The target was a peptidase M28 domain-containing protein from a marine sediment metagenome, possibly a single domain of it: MTTKYILEGKTPKPVDNILEWGRWFETADRKVAYTKMWLDVNVSTVFLGLDHSFGRGTPILFETMIFGGKQDDYQERYHTWEEAEVGHKQACILSEGNFFEFLYTLLKVAFGPRAKKGD

The starting binder was a 120-residue nanobody: QVQLQESGGGLVQPGGSLRLSCTASESIKHIYSEGWYRQISGKERELVARILSDGSGADYSDSVKGRFTITRDNTKNTVYLQMNSLKRGDTAVYYCNAFMATPDGTKGIWGQGTQVTVSS

A model of the two together, with the target as the first chain:
Amino acid sequence: MTTKYILEGKTPKPVDNILEWGRWFETADRKVAYTKMWLDVNVSTVFLGLDHSFGRGTPILFETMIFGGKQDDYQERYHTWEEAEVGHKQACILSEGNFFEFLYTLLKVAFGPRAKKGD
Amino acid sequence: QVQLQESGGGLVQPGGSLRLSCTASESIKHIYSEGWYRQISGKERELVARILSDGSGADYSDSVKGRFTITRDNTKNTVYLQMNSLKRGDTAVYYCNAFMATPDGTKGIWGQGTQVTVSS
Repeated sequence: MTTKYILEGKTPKPVDNILEWGRWFETADRKVAYTKMWLDVNVSTVFLGLDHSFGRGTPILFETMIFGGKQDDYQERYHTWEEAEVGHKQACILSEGNFFEFLYTLLKVAFGPRAKKGD
Repeated sequence: QVQLQESGGGLVQPGGSLRLSCTASESIKHIYSEGWYRQISGKERELVARILSDGSGADYSDSVKGRFTITRDNTKNTVYLQMNSLKRGDTAVYYCNAFMATPDGTKGIWGQGTQVTVSS
């Protein structure tokens, strides 16, 4: 059962040797995509290097995270680089809601019938 | 900044046991794996054991297989290395390591090290 992977180009390759994997993992560029969004929100999609299914089916090797905003705990995982690219774009779309909500709140305060005191 | 604090090192006779602990200063949201390395005097640091962040798998160097066991307690943000049947050749400074996600990719963090001395 293989749980360790390295990335050659966009293709995950299994590795059995813990020392080889460890040296690669410490120095490798594992980034699929990174997008800086509005309001200090960041969307980051990376190759995990470890199979998060632990050999129980198709390896789960990629993950998107959102840092900041309402989706700060967001985590989605994928099997392939292509799925990860699609997932990254979907996470970016999801995170755009932070900006639109900010704008809506600003407009409600500025032009609403009445803002409650202390809100 | 997350910090790793090692403990449990000391002096032990050959054939004895020690349990090392590595506690993170806060819950680390996106850890991929944790591991133990050691540095034997006069040698480069080497990997001893590594565990997946969810506890679903562990790997060991050949020199410690069957004698050392790595485990994780998620409720305490702590990784353990149970070292049994210790040999003089296990004498080293043992370092805890974690690999975690950051907005820019991944980052490795290291503890300060704890001395294990196997001597009669």

Numbering runs sequentially along each chain and follows no antibody scheme. Every structure and binding effect here came from computation rather than experiment.

The target's site included a helical stretch (I18, W21, F25, E26), a strand surface (V46, M65, F67) and nearby loops (L48, L50, F54). Binder K29 formed salt bridges with target D72 and D73, and binder D59 formed one with target K4. Each step was compared with the incumbent, the best design up to that point.

Step 1 swapped G to W at position 57, D to Y at 59 and P to W at 103. The short version: predicted binding was worse. In CDR2, G57 had grazed target F54 and D59 had paired with target K4, while P103 in CDR3 had rested on target F67. Three bulky aromatics and a lost charge may have been too much, but the variant could not be placed reliably, so the cause stayed unclear.

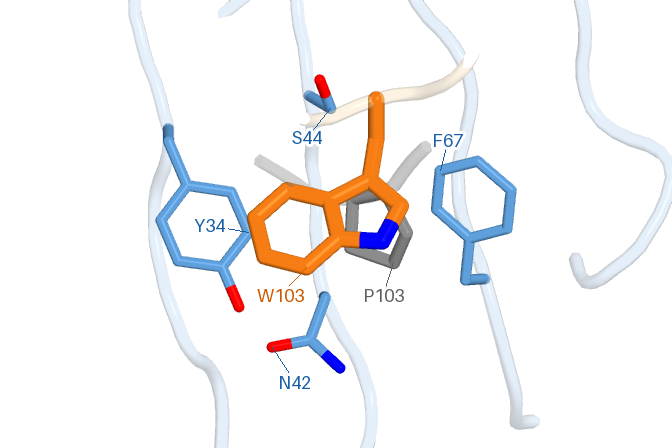
P to W at 103 beside target Y34, N42, S44 and F67, with the old side chain gray, the new one orange and target residues blue. The close-ups each come from a single predicted structure, whose polar contacts are dashed; the discussion ignores those that don't recur across predictions.

Step 2 put R to F at position 50, D to T at 59 and T to W at 106 into the binder, and predicted affinity roughly held. In CDR2, F50 kept target W21 and added F25 and L50. In CDR3, W106 hydrogen-bonded to target S44 and lay against V46 and M65. Binder T59, however, gave up the salt bridge to target K4. Gains and losses perhaps cancelled, and the starting design stayed.

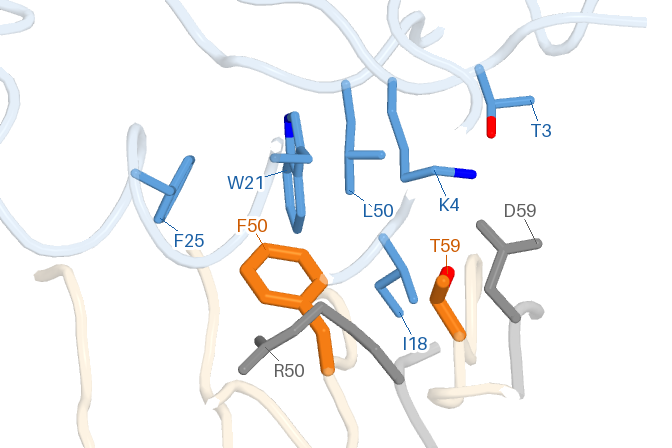
R to F at 50 and D to T at 59, with target K4, I18, W21, F25 and L50.

Step 3 tried S to R at position 33, L to N at 52 and P to D at 103. This variant of the incumbent was modelled as a weaker binder. Binder L52 had covered target L50 and F54, and P103 had covered target F67, so polar replacements plausibly suited those greasy surfaces poorly. No trustworthy pose emerged to check that idea.

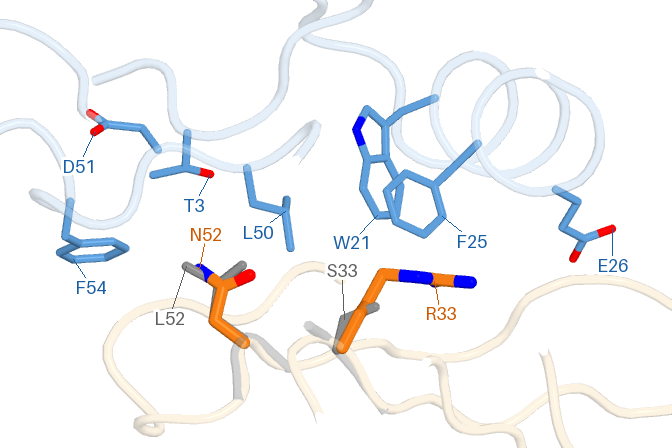
L to N at 52 and S to R at 33, overlaid on the earlier pose, with target W21, F25, L50 and F54.

Step 4 swapped S to D at position 33. Due to this swap, the predicted interaction was reinforced. The CDR1 serine had only brushed target L50, whereas aspartate formed a salt bridge with target R30, a likely source of the gain. Binder H30 also picked up hydrogen bonds to target D72 and the I66 backbone while leaving M65. D33 was carried forward.

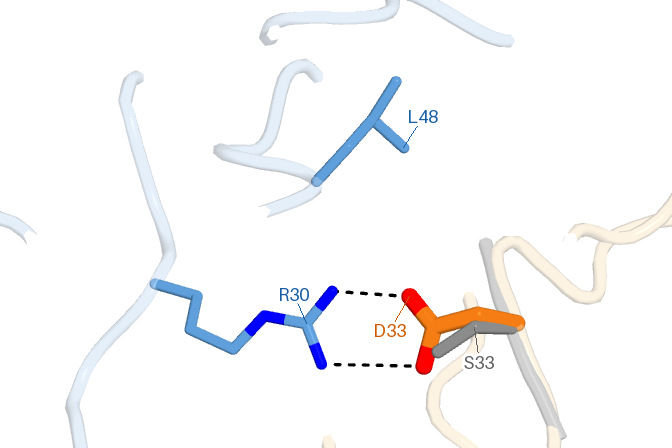
S to D at 33 with target R30 and L48, the old binder overlaid on the new pose.

Step 5 swapped Y to V at position 32 and T to E at 106. In short, binding was expected to be worse. In the incumbent, Y32 of CDR1 hydrogen-bonded to target S44 and nestled against V46, E63 and M65. The much smaller valine hardly reached the target. Binder E106 gained a salt bridge to target R30 but lost threonine's contacts with target S44 and V46, and the binder shifted. Both swaps thus withdrew from the strand surface, which may explain the drop.

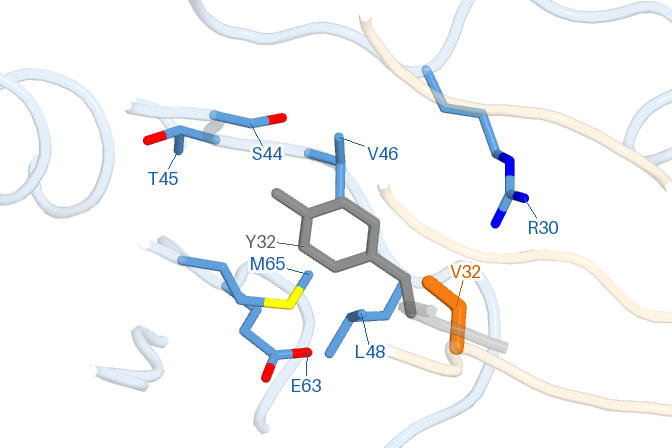
Y to V at 32 with target R30, S44, V46, L48, E63 and M65.

Step 6 introduced Y to I at position 32, S to L at 53 and S to M at 56, and predicted affinity fell. Isoleucine leaned on target L48 but had no hydroxyl to replace tyrosine's hydrogen bonds. The two CDR2 serines had made only glancing contact, and their larger replacements did no better. Binder D54 also lost a salt bridge with target R77.

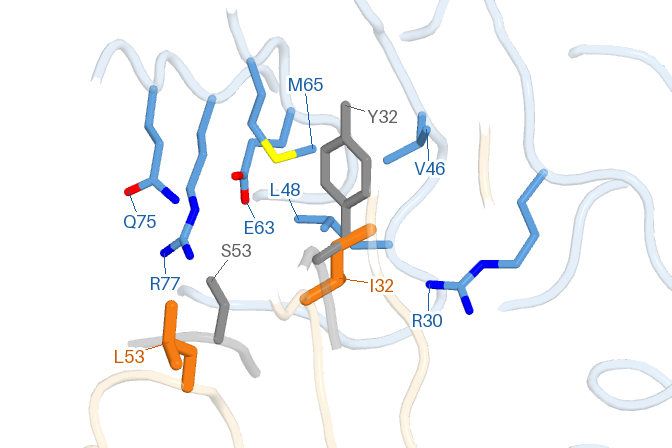
Y to I at 32 and S to L at 53, with target V46, L48, M65, Q75 and R77.

Step 7 tried Y to E at position 32 and G to T at 57. Relative to the incumbent, this was a weaker binder in the prediction. Binder E32 paired with target R30, but D33 lost that same partner as the pose moved. The new acid also sat near target E63, where repulsion probably hurt. Binder T57 did settle against target F54.

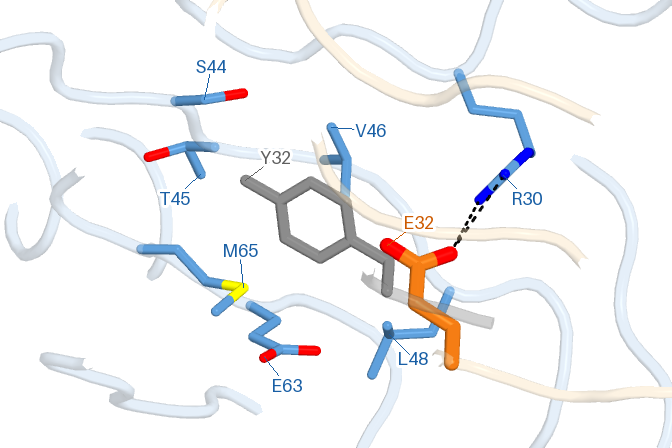
Y to E at 32 with target R30, S44, V46, E63 and M65.

Step 8 swapped Y to K at position 32 alone, which left the computed strength of the interaction about the same. Lysine lay along target L48 and formed a salt bridge with E63, though close to the positive target R77. The binder repositioned, and its H30 lost hydrogen bonds to target I66 and D72. The new charge pair seemingly just covered the losses, and the incumbent kept its tyrosine.

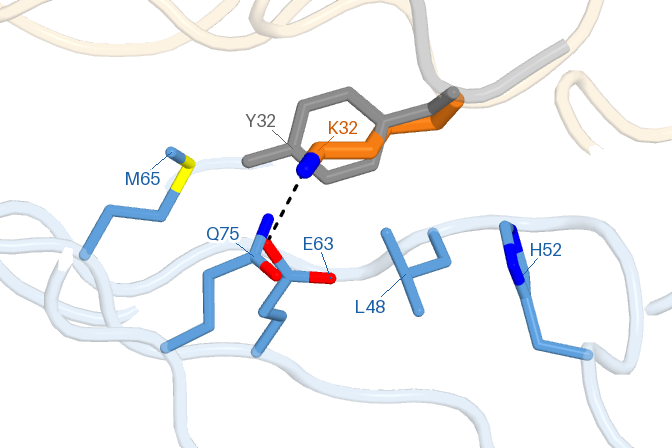
Y to K at 32 with target L48, H52, E63, M65 and Q75, the old binder overlaid on the new pose.

Step 9 swapped Y to H at position 32 and L to M at 52. The upshot: poorer predicted binding. Histidine hydrogen-bonded to target E63 and touched L48 and M65, but dropped tyrosine's bonds to target S44. Methionine kept target H52 while losing target L50. Either loss could have mattered.

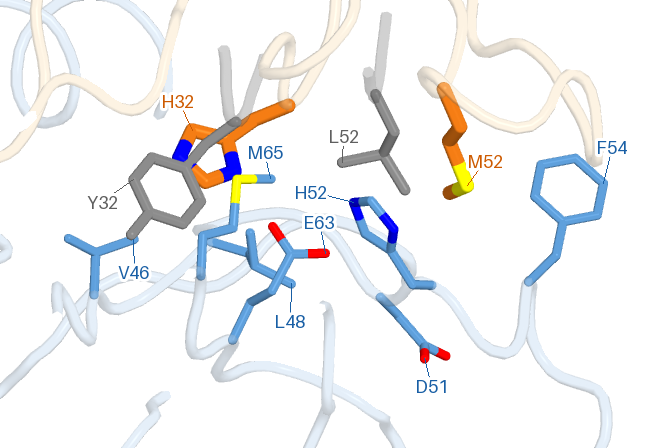
Y to H at 32 and L to M at 52, with target L48, H52, F54, E63 and M65.

Step 10 put H to N at position 30 and T to Y at 102 into the binder, and modelled affinity dropped. In CDR1, asparagine stayed on target F67 without histidine's hydrogen bonds to target I66 and D72. In CDR3, Y102 found no lasting contact, and the loop's backbone bonds to target Y34 and K36 disappeared. Both loops appeared less well anchored.

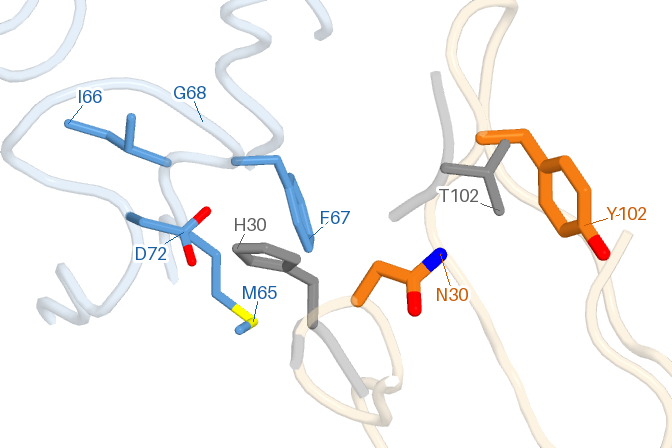
H to N at 30 and T to Y at 102, with target M65, I66, F67 and D72.

Step 11 tried G to T at position 55 and P to R at 103. The variant was predicted to bind more strongly than the incumbent. Position 55 in CDR2 made no persistent contact either way. Arginine gave up proline's contacts with target F67 and K36, kept the backbone bond to Y34 and reached target D40 for a salt bridge. That made R103 the likelier contributor, although neither swap was tested alone. Both were kept.

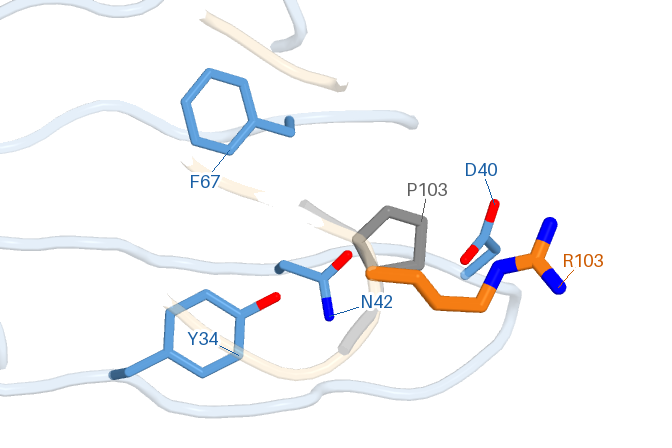
P to R at 103 with target Y34, D40, N42 and F67.

Step 12 swapped D to R at position 54, and predicted binding was essentially undisturbed. The CDR2 aspartate had paired with target R77, while arginine found no stable partner. That salt bridge apparently contributed little in this design, perhaps because water competes well for such charges. D54 stayed.

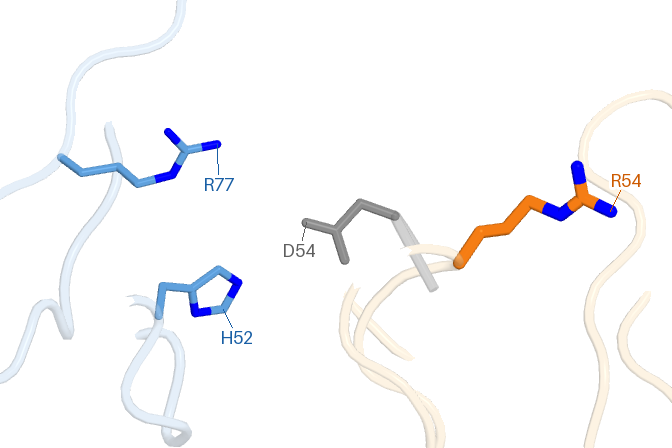
D to R at 54 with target H52 and R77.

Step 13 swapped Y to K at position 32, A to R at 101 and G to N at 108. The short version: better predicted binding. Binder K32 traded tyrosine's contacts with target S44 and V46 for a salt bridge to E63 and a hydrogen bond to Q75, again near R77. In CDR3, A101 had touched target F67, whereas arginine stretched across target V46 and M65, hydrogen-bonded to S44 and also paired with E63. Binder N108 bonded to the target F25 backbone, where glycine had offered nothing steady.

The pose shifted, and binder D33 exchanged its bridge to target R30 for packing against L50. Since K32 alone had been neutral in an earlier incumbent, one reading is that R101 took over the surface tyrosine had vacated. All three swaps were carried forward.

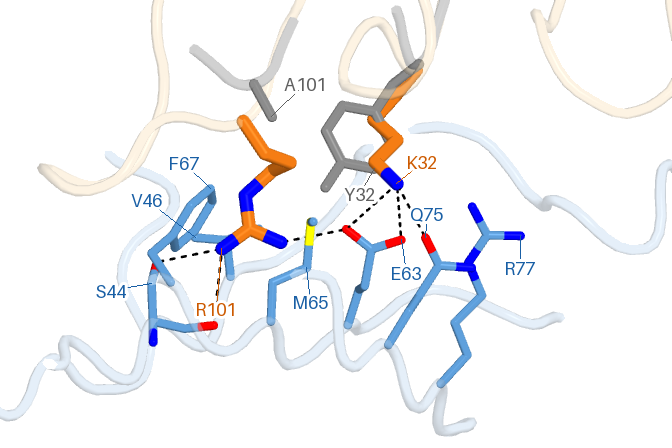
Y to K at 32 and A to R at 101, with target S44, V46, E63, M65, Q75 and R77, the old binder overlaid on the new pose.

Step 14 introduced H to Y at position 30, L to I at 52 and T to S at 106, and predicted affinity rose. Tyrosine lost histidine's hydrogen bond, by then to target D73, but covered target M65 as well as F67. Isoleucine kept leucine's partners, target L50, H52 and F54, while serine loosened the contact with target V46. The broader aromatic packing may have helped, though the credit could not be separated. All three joined the incumbent.

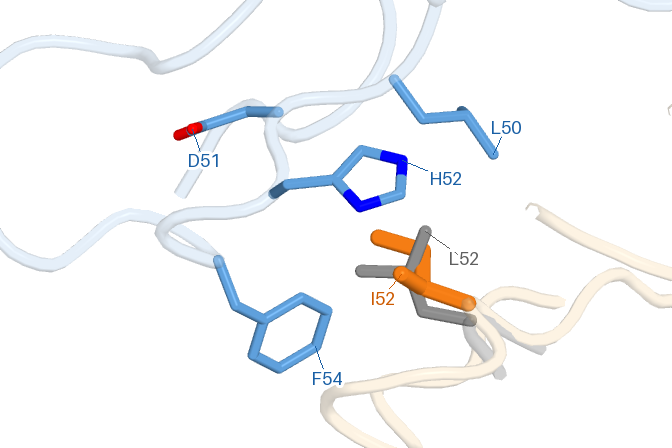
L to I at 52 with target L50, D51, H52 and F54.

Step 15 tried D to A at position 54, D to E at 104 and G to N at 105. This variant was computed to be a weaker binder. Alanine lost aspartate's hydrogen bond to target H52 and its bridge to R77. In CDR3, either acid at 104 merely skimmed target Y34, and N105 gained contact with target K31, but binder R103 lost its backbone bond to Y34. Given that replacing D54 had been tolerated in step 12, the CDR3 changes may have shared the blame.

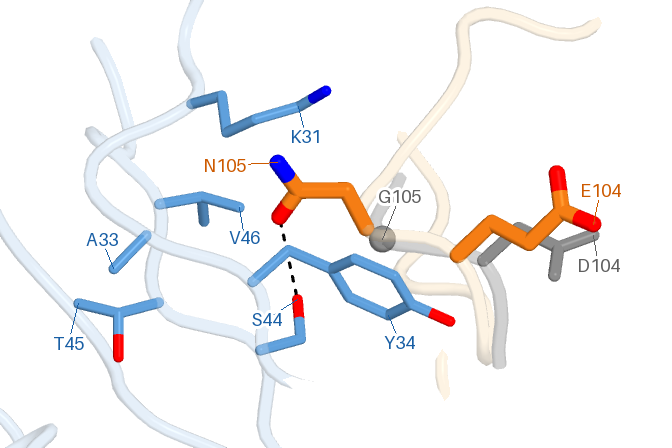
G to N at 105 and D to E at 104, with target K31, Y34 and S44.

Step 16 swapped D to E at position 54, R to Q at 101 and R to Y at 103. With these swaps, the modelled interaction was undermined. Glutamate kept the bridge to target R77 but not the bond to H52. Glutamine still lay on target V46 and M65 and bonded to the target backbone, while tyrosine rested on target N42 and F67. Neither neutral residue could replace the arginines' salt bridges to target E63 and D40, which was probably the main cost.

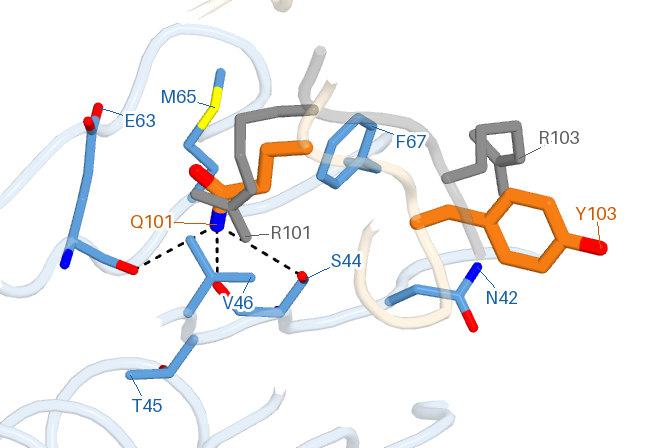
R to Q at 101 and R to Y at 103, with target N42, S44, V46, E63, M65 and F67.

The best design overall came from step 14. It carried Y30, K32, D33, I52, T55, R101, R103, S106 and N108, had a confidently modelled interface and was predicted to bind far better than the start: QVQLQESGGGLVQPGGSLRLSCTASESIKYIKDEGWYRQISGKERELVARIISDTSGADYSDSVKGRFTITRDNTKNTVYLQMNSLKRGDTAVYYCNAFMRTRDGSKNIWGQGTQVTVSS

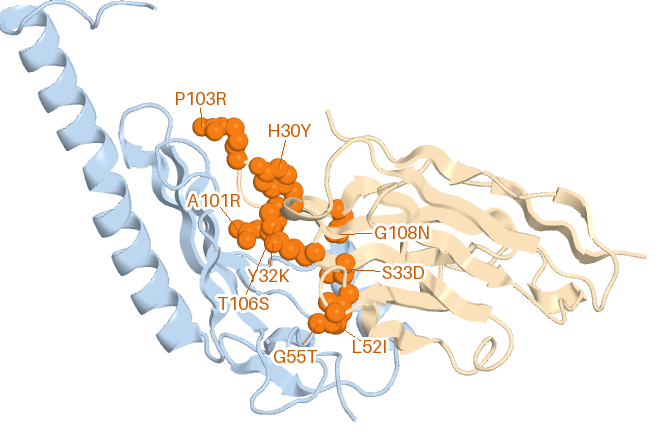
The final complex, with the target pale blue, the binder pale orange and side chains that differ from the start as orange spheres.

For this target, the predictions favored long, positive binder side chains facing its acids: K32 and R101 at target E63, R103 at target D40, and K29 at target D73. They also favored covering its hydrophobic patches, with an aromatic at binder position 30 over target M65 and F67, and a branched aliphatic at 52 against target L50, H52 and F54. Binder Y37, L47, R50, F99 and N108 lined the target helix, with framework R45 pairing with target E26. Aspartate at 33 was the only swap to improve predicted binding on its own, although its partner later changed. Binder D54 and D59 paired with target R77 and K4, but each was replaced in one variant without a net predicted loss.

The predictions went against variants that traded binder Y32 for valine, isoleucine, histidine or glutamate, neutralized both CDR3 arginines, or lost CDR3's backbone bonds to target Y34. Those changes all came with other swaps, so they are best treated as warnings rather than isolated causes.